The site considered here poses a problem of mixed chemistry. It is built largely from loops in which exposed hydrophobic side chains lie among acids, bases and histidines, so a binder must cover the nonpolar patches while finding partners for the polar groups it buries. The target is the desulfoferrodoxin ferrous iron-binding domain-containing protein of Methermicoccus shengliensis, and the binder is an antibody Fv. All structures and outcomes described here are computed, not measured.

Target sequence: MVDAVLKKVNRPTGELNDFQKKHIPVIDAPERVRADEAFEVSVTVGEWVKHPNELGHFIEWIELYCGDVLLTRADLGPVLADPKVVFRIRLDESGTLRAVAKCNLHGVWESTKEIAVE

Starting design: VH: EVQLVESGGGLVKPGGSLRLSCAASGFTVSEYIMNWVRQAPGKGLEWVGRITHKLVVDPTDYAAPVKGRFTISRDDSKNTLYLQMNSLKSEDTAVYYCTTLYDSDSSYNSFDYWGQGTLVTVSS VL: QSVLTQPPSVSGAPGQRVTISCTGSSSNIGRGYVVYWYQQLPGTAPKLIIYGNNKRPSGVPDRFSASKSGPSASLAITGLQAEDEADYYCQSRDTRSSDLNVFGTGTKVTVL

Computed backbone of the complex, before any changes:
């Protein structure tokens, strides 16, 4: 059962409203990279519409995947850690970067970005 | 004025089902987090589950003892929150409250509203 | 089976100060999760008296105060009055539980 093991992830499409814009993680990464050469990926929640960062309302963590493979995760403390993280990674095959973030009140949100590896 | 009124409690046999209602006025329930909290007679408070903003996919979360047996829903046209309780057990006997628990909107300094509760007794 | 432990009872004479501990761990309060406090008068629904670790909602007297240190929190009632006789619960969240909200075990305050 999905609720017993995994929660559904919010990935709205089309024209977004402000509630959705404050939760969708935004991936900033190169379109193309060289195989096995390190590069930076930044992930920001609240890039388009600012997300609260308060003791009772904040972003708990940000994860970065390539396809289904978890690459890295940052756990964020409330208030003192803004929901923007820069990850330094390397890839050996082209794929889909997936950023996943959790709001303590409003569930788990995801976005994707294609990346080519030469 | 914000008001929450629970109803639907009563006596039910183990294995039975019951649906609780929480009629709300003074705010739009679908835009806020709404919770169910229960209290067994002579015992402490226990969180049951919640439903969050209408725009969130899979908006419900449940405590482990009720997961798979209880379902939280709402009817936006009636501004009413529901708790569907199935496969009831004696340990589900409690007063059930609907409540906001916490203000998730910066427009409210403390968004703390509770109903007066409705008693559910599960007994053979 | 609450992960937030409170003394079962505390008591004080009118005018005295009482404190109520809420002992958690690194998976809840010690992780930096916020603490709320609720008062429950006999036969009534709970009422929020502290949010954001140490803030009072409008209408809650300033003789109620709270603090948080490491994995523990504390509620203090100064100038104890007869109407303060109630059950008190802390509430937070725990990362090791699927429960998004966890209440403490509860403390009965008795005014002597």
């Amino acid at each position: 059962m999905v609720d017993a093991v995994l929660k559904k992830v919010n990935r709205p499409t089309g024209e977004l409203n402000d509630f959705q814009k404050k939760h969708i993680p935004v991936i900033d990464a190169p379109e193309r990279v060289r195989a096995d050469e390190a590069f930076e990926v930044s992930v920001t929640v609240g890039e388009w519409v600012k997300h609260p960062n308060e003791l009772g309302h904040f972003i708990e963590w940000i994860e970065l995947y390539c396809g289904d493979v978890l690459l890295t995760r940052a756990d964020l403390g409330p208030v003192l850690a803004d929901p923007k993280v820069v990850f330094r990674i390397r890839l050996d095959e082209s794929g889909t970067l997936r950023a996943v973030a959790k709001c303590n009140l409003h569930g788990v949100w995801e976005s994707t970005k294609e990346i080519a590896v030469e | 004025e914000v008001q929450l009124v629970e109803s639907g409690g009563g006596l039910v046999k183990p294995g039975g089902s019951l649906r609780l209602s929480c009629a709300a006025s003074g705010f739009t329930v679908s835009e806020y987090i709404m919770n169910w909290v229960r209290q067994a007679p002579g015992k402490g408070l226990e969180w049951v589950g919640r439903i969050t903003h209408k725009l969130v996919v899979d908006p419900t979360d449940y405590a482990a003892p009720v997961k798979g047996r209880f379902t939280i829903s709402r009817d936006d046209s009636k501004n009413t929150l529901y708790l569907q309780m199935n496969s009831l057990k004696s340990e589900d006997t409690a007063v059930y409250y609907c409540t906001t628990l916490y203000d998730s909107d910066s427009s409210y300094n403390s968004f703390d509203y509770w109903g007066q509760g409705t008693l559910v007794t599960v007994s053979s | 089976q609450s992960v937030l432990t409170q003394p079962p009872s505390v008591s004080g004479a009118p005018g005295q100060r009482v404190t109520i501990s809420c002992t958690g761990s690194s998976s809840n309060i010690g992780r930096g999760y916020v603490v709320y406090w609720y008062q429950q008068l006999p036969g009534t629904a709970p009422k929020l008296i502290i949010y954001g670790n140490n803030k009072r909602p409008s209408g809650v007297p300033d003789r109620f105060s709270a603090s948080k240190s490491g994995p523990s929190a504390s509620l203090a009632i100064t100038g104890l009055q007869a109407e303060d006789e109630a059950d008190y619960y802390c509430q937070s969240r725990d990362t090791r539980s699927s429960d998004l909200n966890v209440f403490g075990t509860g403390t009965k305050v008795t005014v002597l």

Binder residues are marked HC (heavy chain) or LC (light chain) and numbered sequentially along each chain; unmarked residues belong to the target. Each step is compared with the reference, the best design so far.

## Step 1: HC 57 and LC 53

Mutating V to P at HC position 57 (CDR-H2) and N to D at LC position 53 (CDR-L2) has a strongly negative predicted effect. The variant cannot be placed reliably on the target. In the reference, HC V57 lies against K8 and N10 and hydrogen-bonds to N10 through its backbone, whereas LC N53 only grazes L55. Proline lacks an amide hydrogen and restricts the backbone, making it the likelier cause, though neither mutation is tested alone.

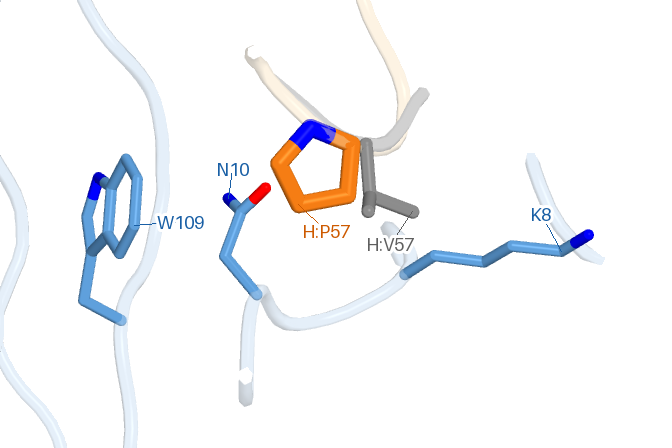
V to P at HC position 57, laid onto the reference pose near K8, N10 and W109, with the old side chain gray, the new one orange and target residues blue. Dashes in these pictures mark polar contacts in a single prediction; the text goes by what most predictions agree on, which may be fewer bonds.

## Step 2: HC 55 and LC 52

For L to D at HC position 55 (CDR-H2) with G to A at LC position 52 (CDR-L2), the predicted effect is strongly positive. HC D55 keeps the leucine's contact with F19 and adds a hydrogen bond to N17, while HC D58 gains contact with K7. LC 52 only skims L55 before and after. The new bond is a plausible explanation, but the credit belongs to the pair, and both mutations enter the reference.

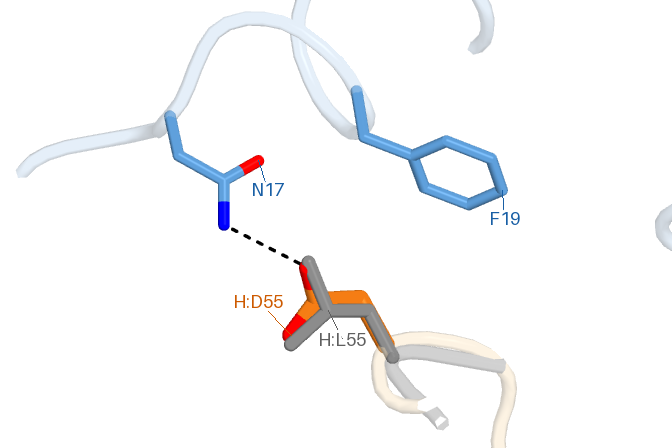
L to D at HC position 55, with N17 and F19.

## Step 3: HC 104

S to Q at HC position 104 (CDR-H3) is predicted to be essentially neutral. Both side chains hydrogen-bond to the G56 backbone, and the longer glutamine also rests against E54. That extra contact apparently adds little, and serine stays.

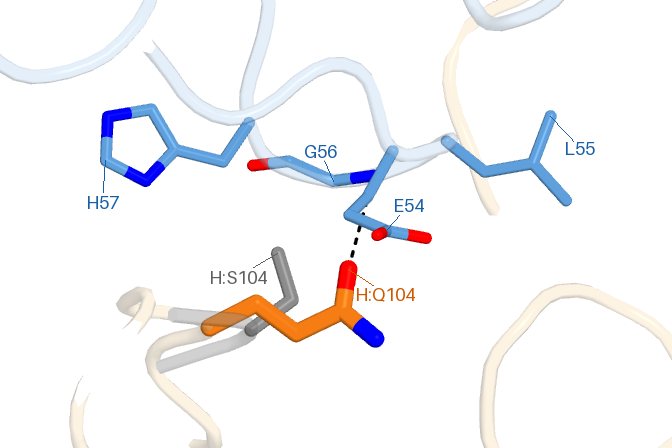
S to Q at HC position 104, with E54, L55, G56 and H57.

## Step 4: LC 93

The predicted effect of R to Q at LC position 93 (CDR-L3) is positive. Arginine forms a salt bridge with E60 but also sits near the like charge of K102. Glutamine instead hydrogen-bonds to both the backbone and side chain of N104. LC Y33 gains packing against F58 and E60, and LC V34 against G56, although HC D58 loses its K7 contact and a bond to the K8 backbone. A neutral amide seems to suit this mixed-charge surface better than a cation, and it is carried forward.

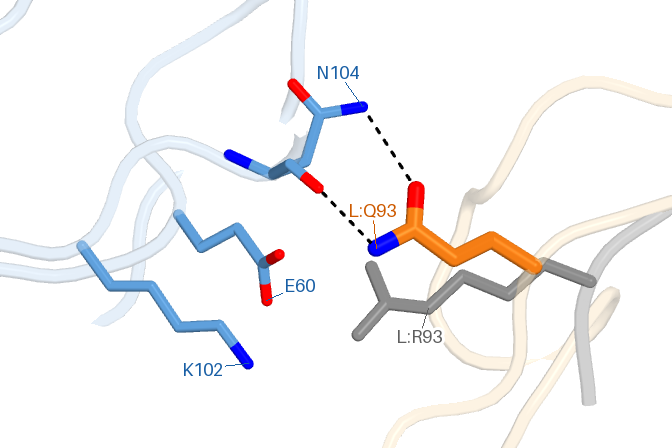
R to Q at LC position 93, with E60, K102 and N104.

## Step 5: LC 31 and LC 97

Together, R to Y at LC position 31 (CDR-L1) and S to F at LC position 97 (CDR-L3) have little predicted effect. The arginine's hydrogen bond to the E60 backbone gives way to one between tyrosine and the E60 side chain, and LC Y33 loses contact with F58. Neither residue at LC 97 engages the target steadily. The exchange appears even, and the reference stands.

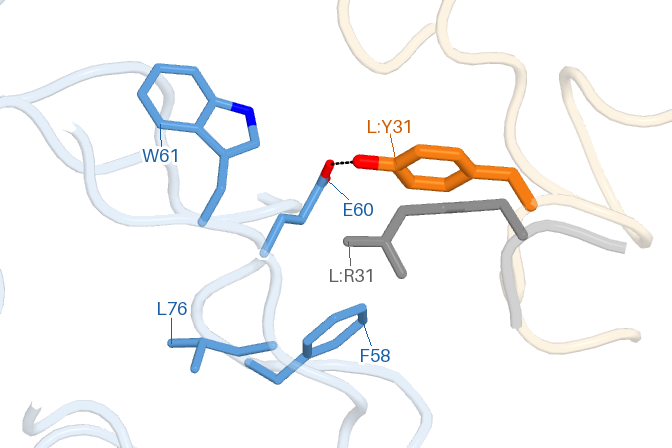
R to Y at LC position 31, with F58, E60, W61 and L76.

## Step 6: HC 105

With D to E at HC position 105 (CDR-H3), the prediction hardly changes. The longer acid trades a hydrogen bond to H57 for a salt bridge with K22. These interactions may be of similar worth, and aspartate is retained.

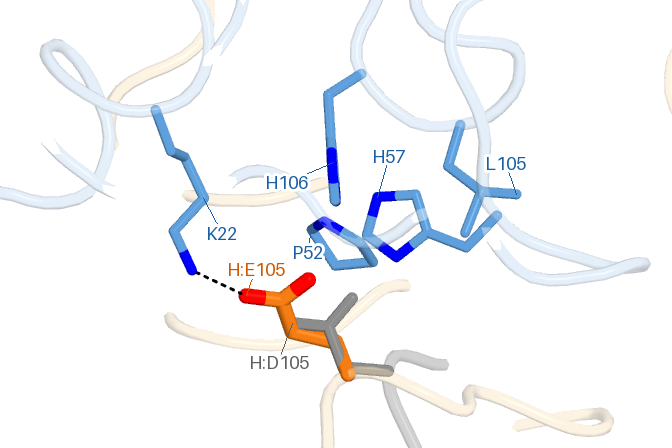
D to E at HC position 105, with K22, P52, H57, L105 and H106.

## Step 7: LC 34

V to Y at LC position 34 (CDR-L1) has a large negative predicted effect and is discarded. Tyrosine lies against L55 and G56 just as valine does, but LC Y33 no longer packs against E60, and LC Q93 loses its bond to the N104 backbone. The bulky ring probably disturbs the seating of its neighbours.

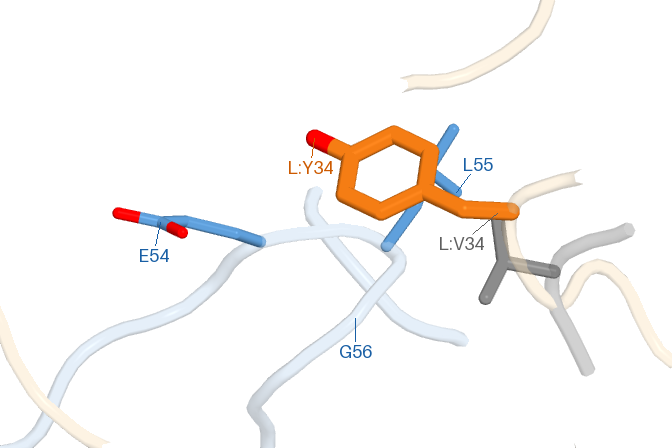
V to Y at LC position 34, with E54, L55 and G56.

## Step 8: LC 33

The predicted effect is negative for Y to K at LC position 33 (CDR-L1). Tyrosine covers F58 and E60 and hydrogen-bonds to the latter; lysine makes no lasting contact, despite a charge complementary to E60. LC Q93 also loses both bonds to N104, and LC V34 its contact with G56. The ring may therefore support the surrounding interface, and it stays.

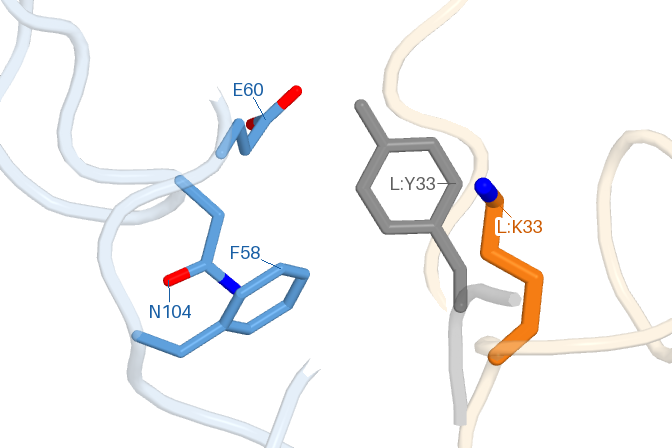
Y to K at LC position 33, with F58, E60 and N104.

## Step 9: HC 56 and LC 33

Combining V to T at HC position 56 (CDR-H2) with Y to L at LC position 33 gives a strongly negative predicted effect. The more polar threonine keeps the valine's contact with F19 but not with H106. Leucine still reaches F58 but loses E60, and the bond from LC Q93 to the N104 backbone disappears. This fits a need for tyrosine at LC 33, though the two mutations cannot be separated. Neither is kept.

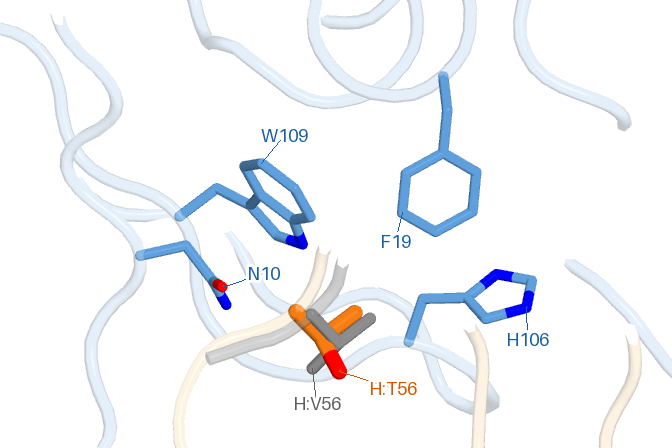
V to T at HC position 56, with N10, F19, H106 and W109.

## Step 10: LC 96

R to N at LC position 96 (CDR-L3) makes no appreciable difference to the prediction. Neither side chain has a stable partner on the target, which probably explains why the charge is dispensable. The reference is unchanged.

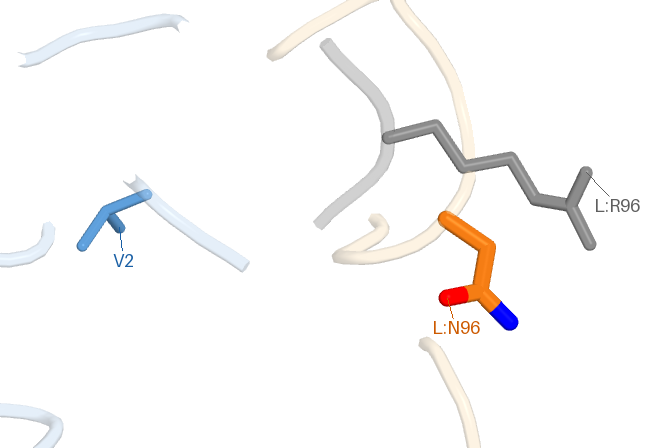
R to N at LC position 96, with V2.

## Step 11: LC 95

For T to A at LC position 95 (CDR-L3), the predicted effect is negligible. Neither residue maintains contact with the target, so the hydroxyl seems to contribute little. Threonine remains.

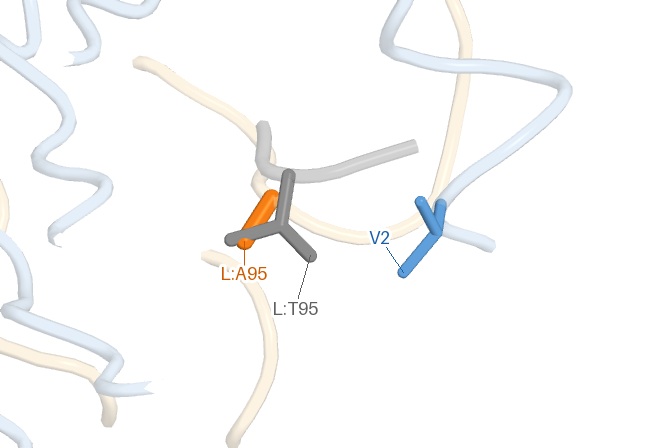
T to A at LC position 95, with V2.

## Step 12: HC 53 and LC 97

H to W at HC position 53 (CDR-H2), paired with S to R at LC position 97, has a severely negative predicted effect and is dropped. No dependable binding mode emerges. In the reference, HC H53 rests on F19, while LC S97 has no regular partner. Tryptophan may be too large beside F19, but a penalty from the added charge cannot be excluded.

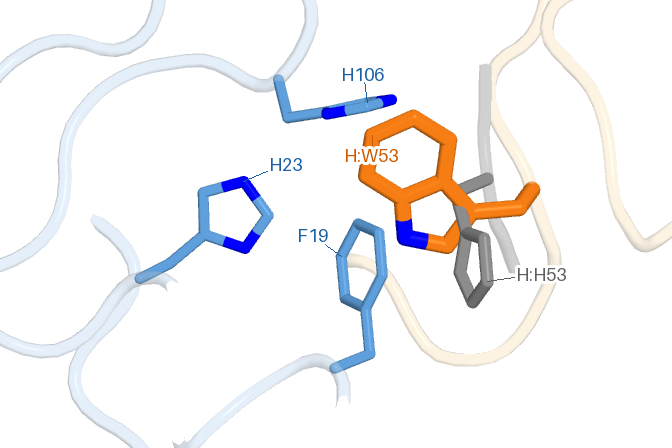
H to W at HC position 53, laid onto the reference pose near F19, H23 and H106.

## Step 13: HC 52

Mutating T to D at HC position 52 (CDR-H2) yields a positive predicted effect. In the reference, threonine only brushes L105 and H106. Aspartate lies against H106 and hydrogen-bonds to it, and HC I33 now reaches H106 too. HC V56 loses its contact with H106, and LC Y33 with F58. Pairing a carboxylate with the imidazole plausibly outweighs these losses, and this variant becomes the reference.

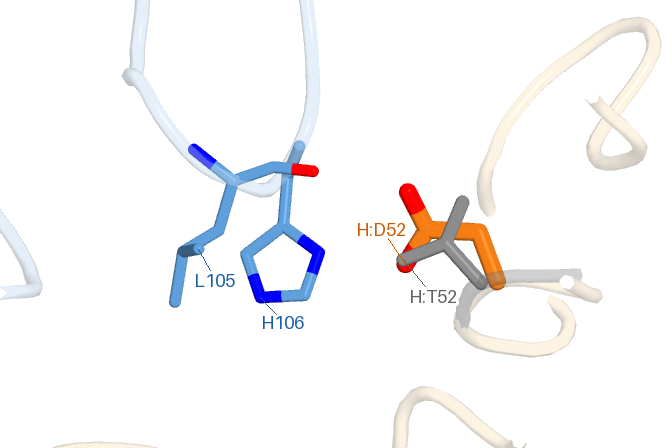
T to D at HC position 52, with L105 and H106.

## Step 14: HC 52

The predicted effect of D to Y at HC position 52 is strongly negative. Tyrosine packs against L105 and H106 but gives up the hydrogen bond to H106. Bonds from HC R50 to the L105 backbone and from HC S104 to E54 are also lost. Together with the threonine result, this suggests that a compact partner for H106 matters more than added surface. Aspartate stays.

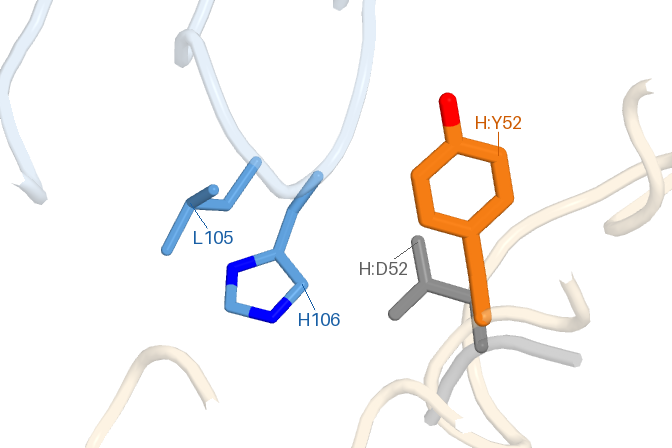
D to Y at HC position 52, with L105 and H106.

## Step 15: HC 104

S to N at HC position 104 leaves the prediction about level, and serine is retained. In this reference serine hydrogen-bonds to E54, whereas asparagine only lightly touches H57 and L105. As with glutamine, the position appears tolerant of polar substitutions, and the E54 bond does not seem decisive.

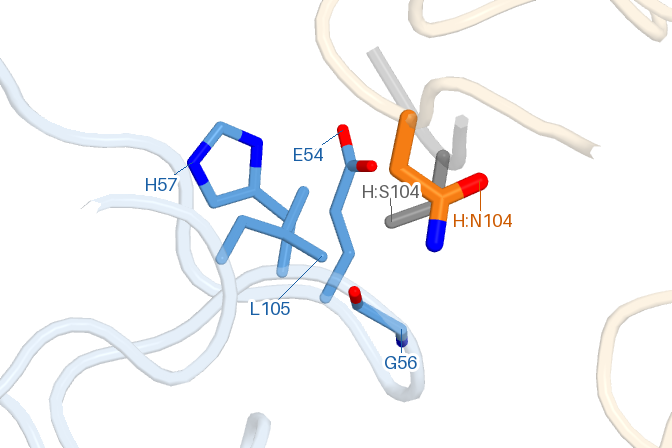
S to N at HC position 104, with E54, G56, H57 and L105.

## The resulting design

The best design is that of step 13, carrying HC D52, HC D55, LC A52 and LC Q93. Its predicted binding is far better than that of the starting design, and its interface is modelled with confidence.

Final design: VH: EVQLVESGGGLVKPGGSLRLSCAASGFTVSEYIMNWVRQAPGKGLEWVGRIDHKDVVDPTDYAAPVKGRFTISRDDSKNTLYLQMNSLKSEDTAVYYCTTLYDSDSSYNSFDYWGQGTLVTVSS VL: QSVLTQPPSVSGAPGQRVTISCTGSSSNIGRGYVVYWYQQLPGTAPKLIIYANNKRPSGVPDRFSASKSGPSASLAITGLQAEDEADYYCQSQDTRSSDLNVFGTGTKVTVL

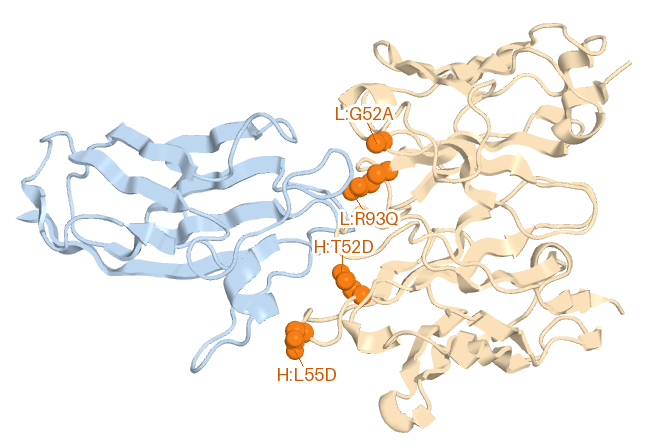
The whole final complex, with the target pale blue, the binder pale orange and side chains that differ from the start as orange spheres.

## What the target asks of a binder

On the heavy chain, the predictions favor a short acid at HC 52 to meet H106 and, with less certainty, another at HC 55 to meet N17. HC H53, D55 and V56 gather around F19, while HC I33 and R50 hold L105. The backbone of HC 57, 58 and 60 bonds to N10 and K8, and HC D61 forms a salt bridge with K8.

On the light chain, they favor a neutral amide at LC 93 for N104, tyrosine at LC 33 for E60, and a small hydrophobic residue at LC 34 against L55 and G56. The substitutions tried at HC 104, HC 105, LC 95 and LC 96 matter little.

The predictions disfavor large rings at HC 52 and LC 34, and cations at LC 33 and LC 93, even with E60 nearby. Proline at HC 57, tryptophan at HC 53, threonine at HC 56 and leucine at LC 33 also warrant caution, although each is seen only alongside a second mutation.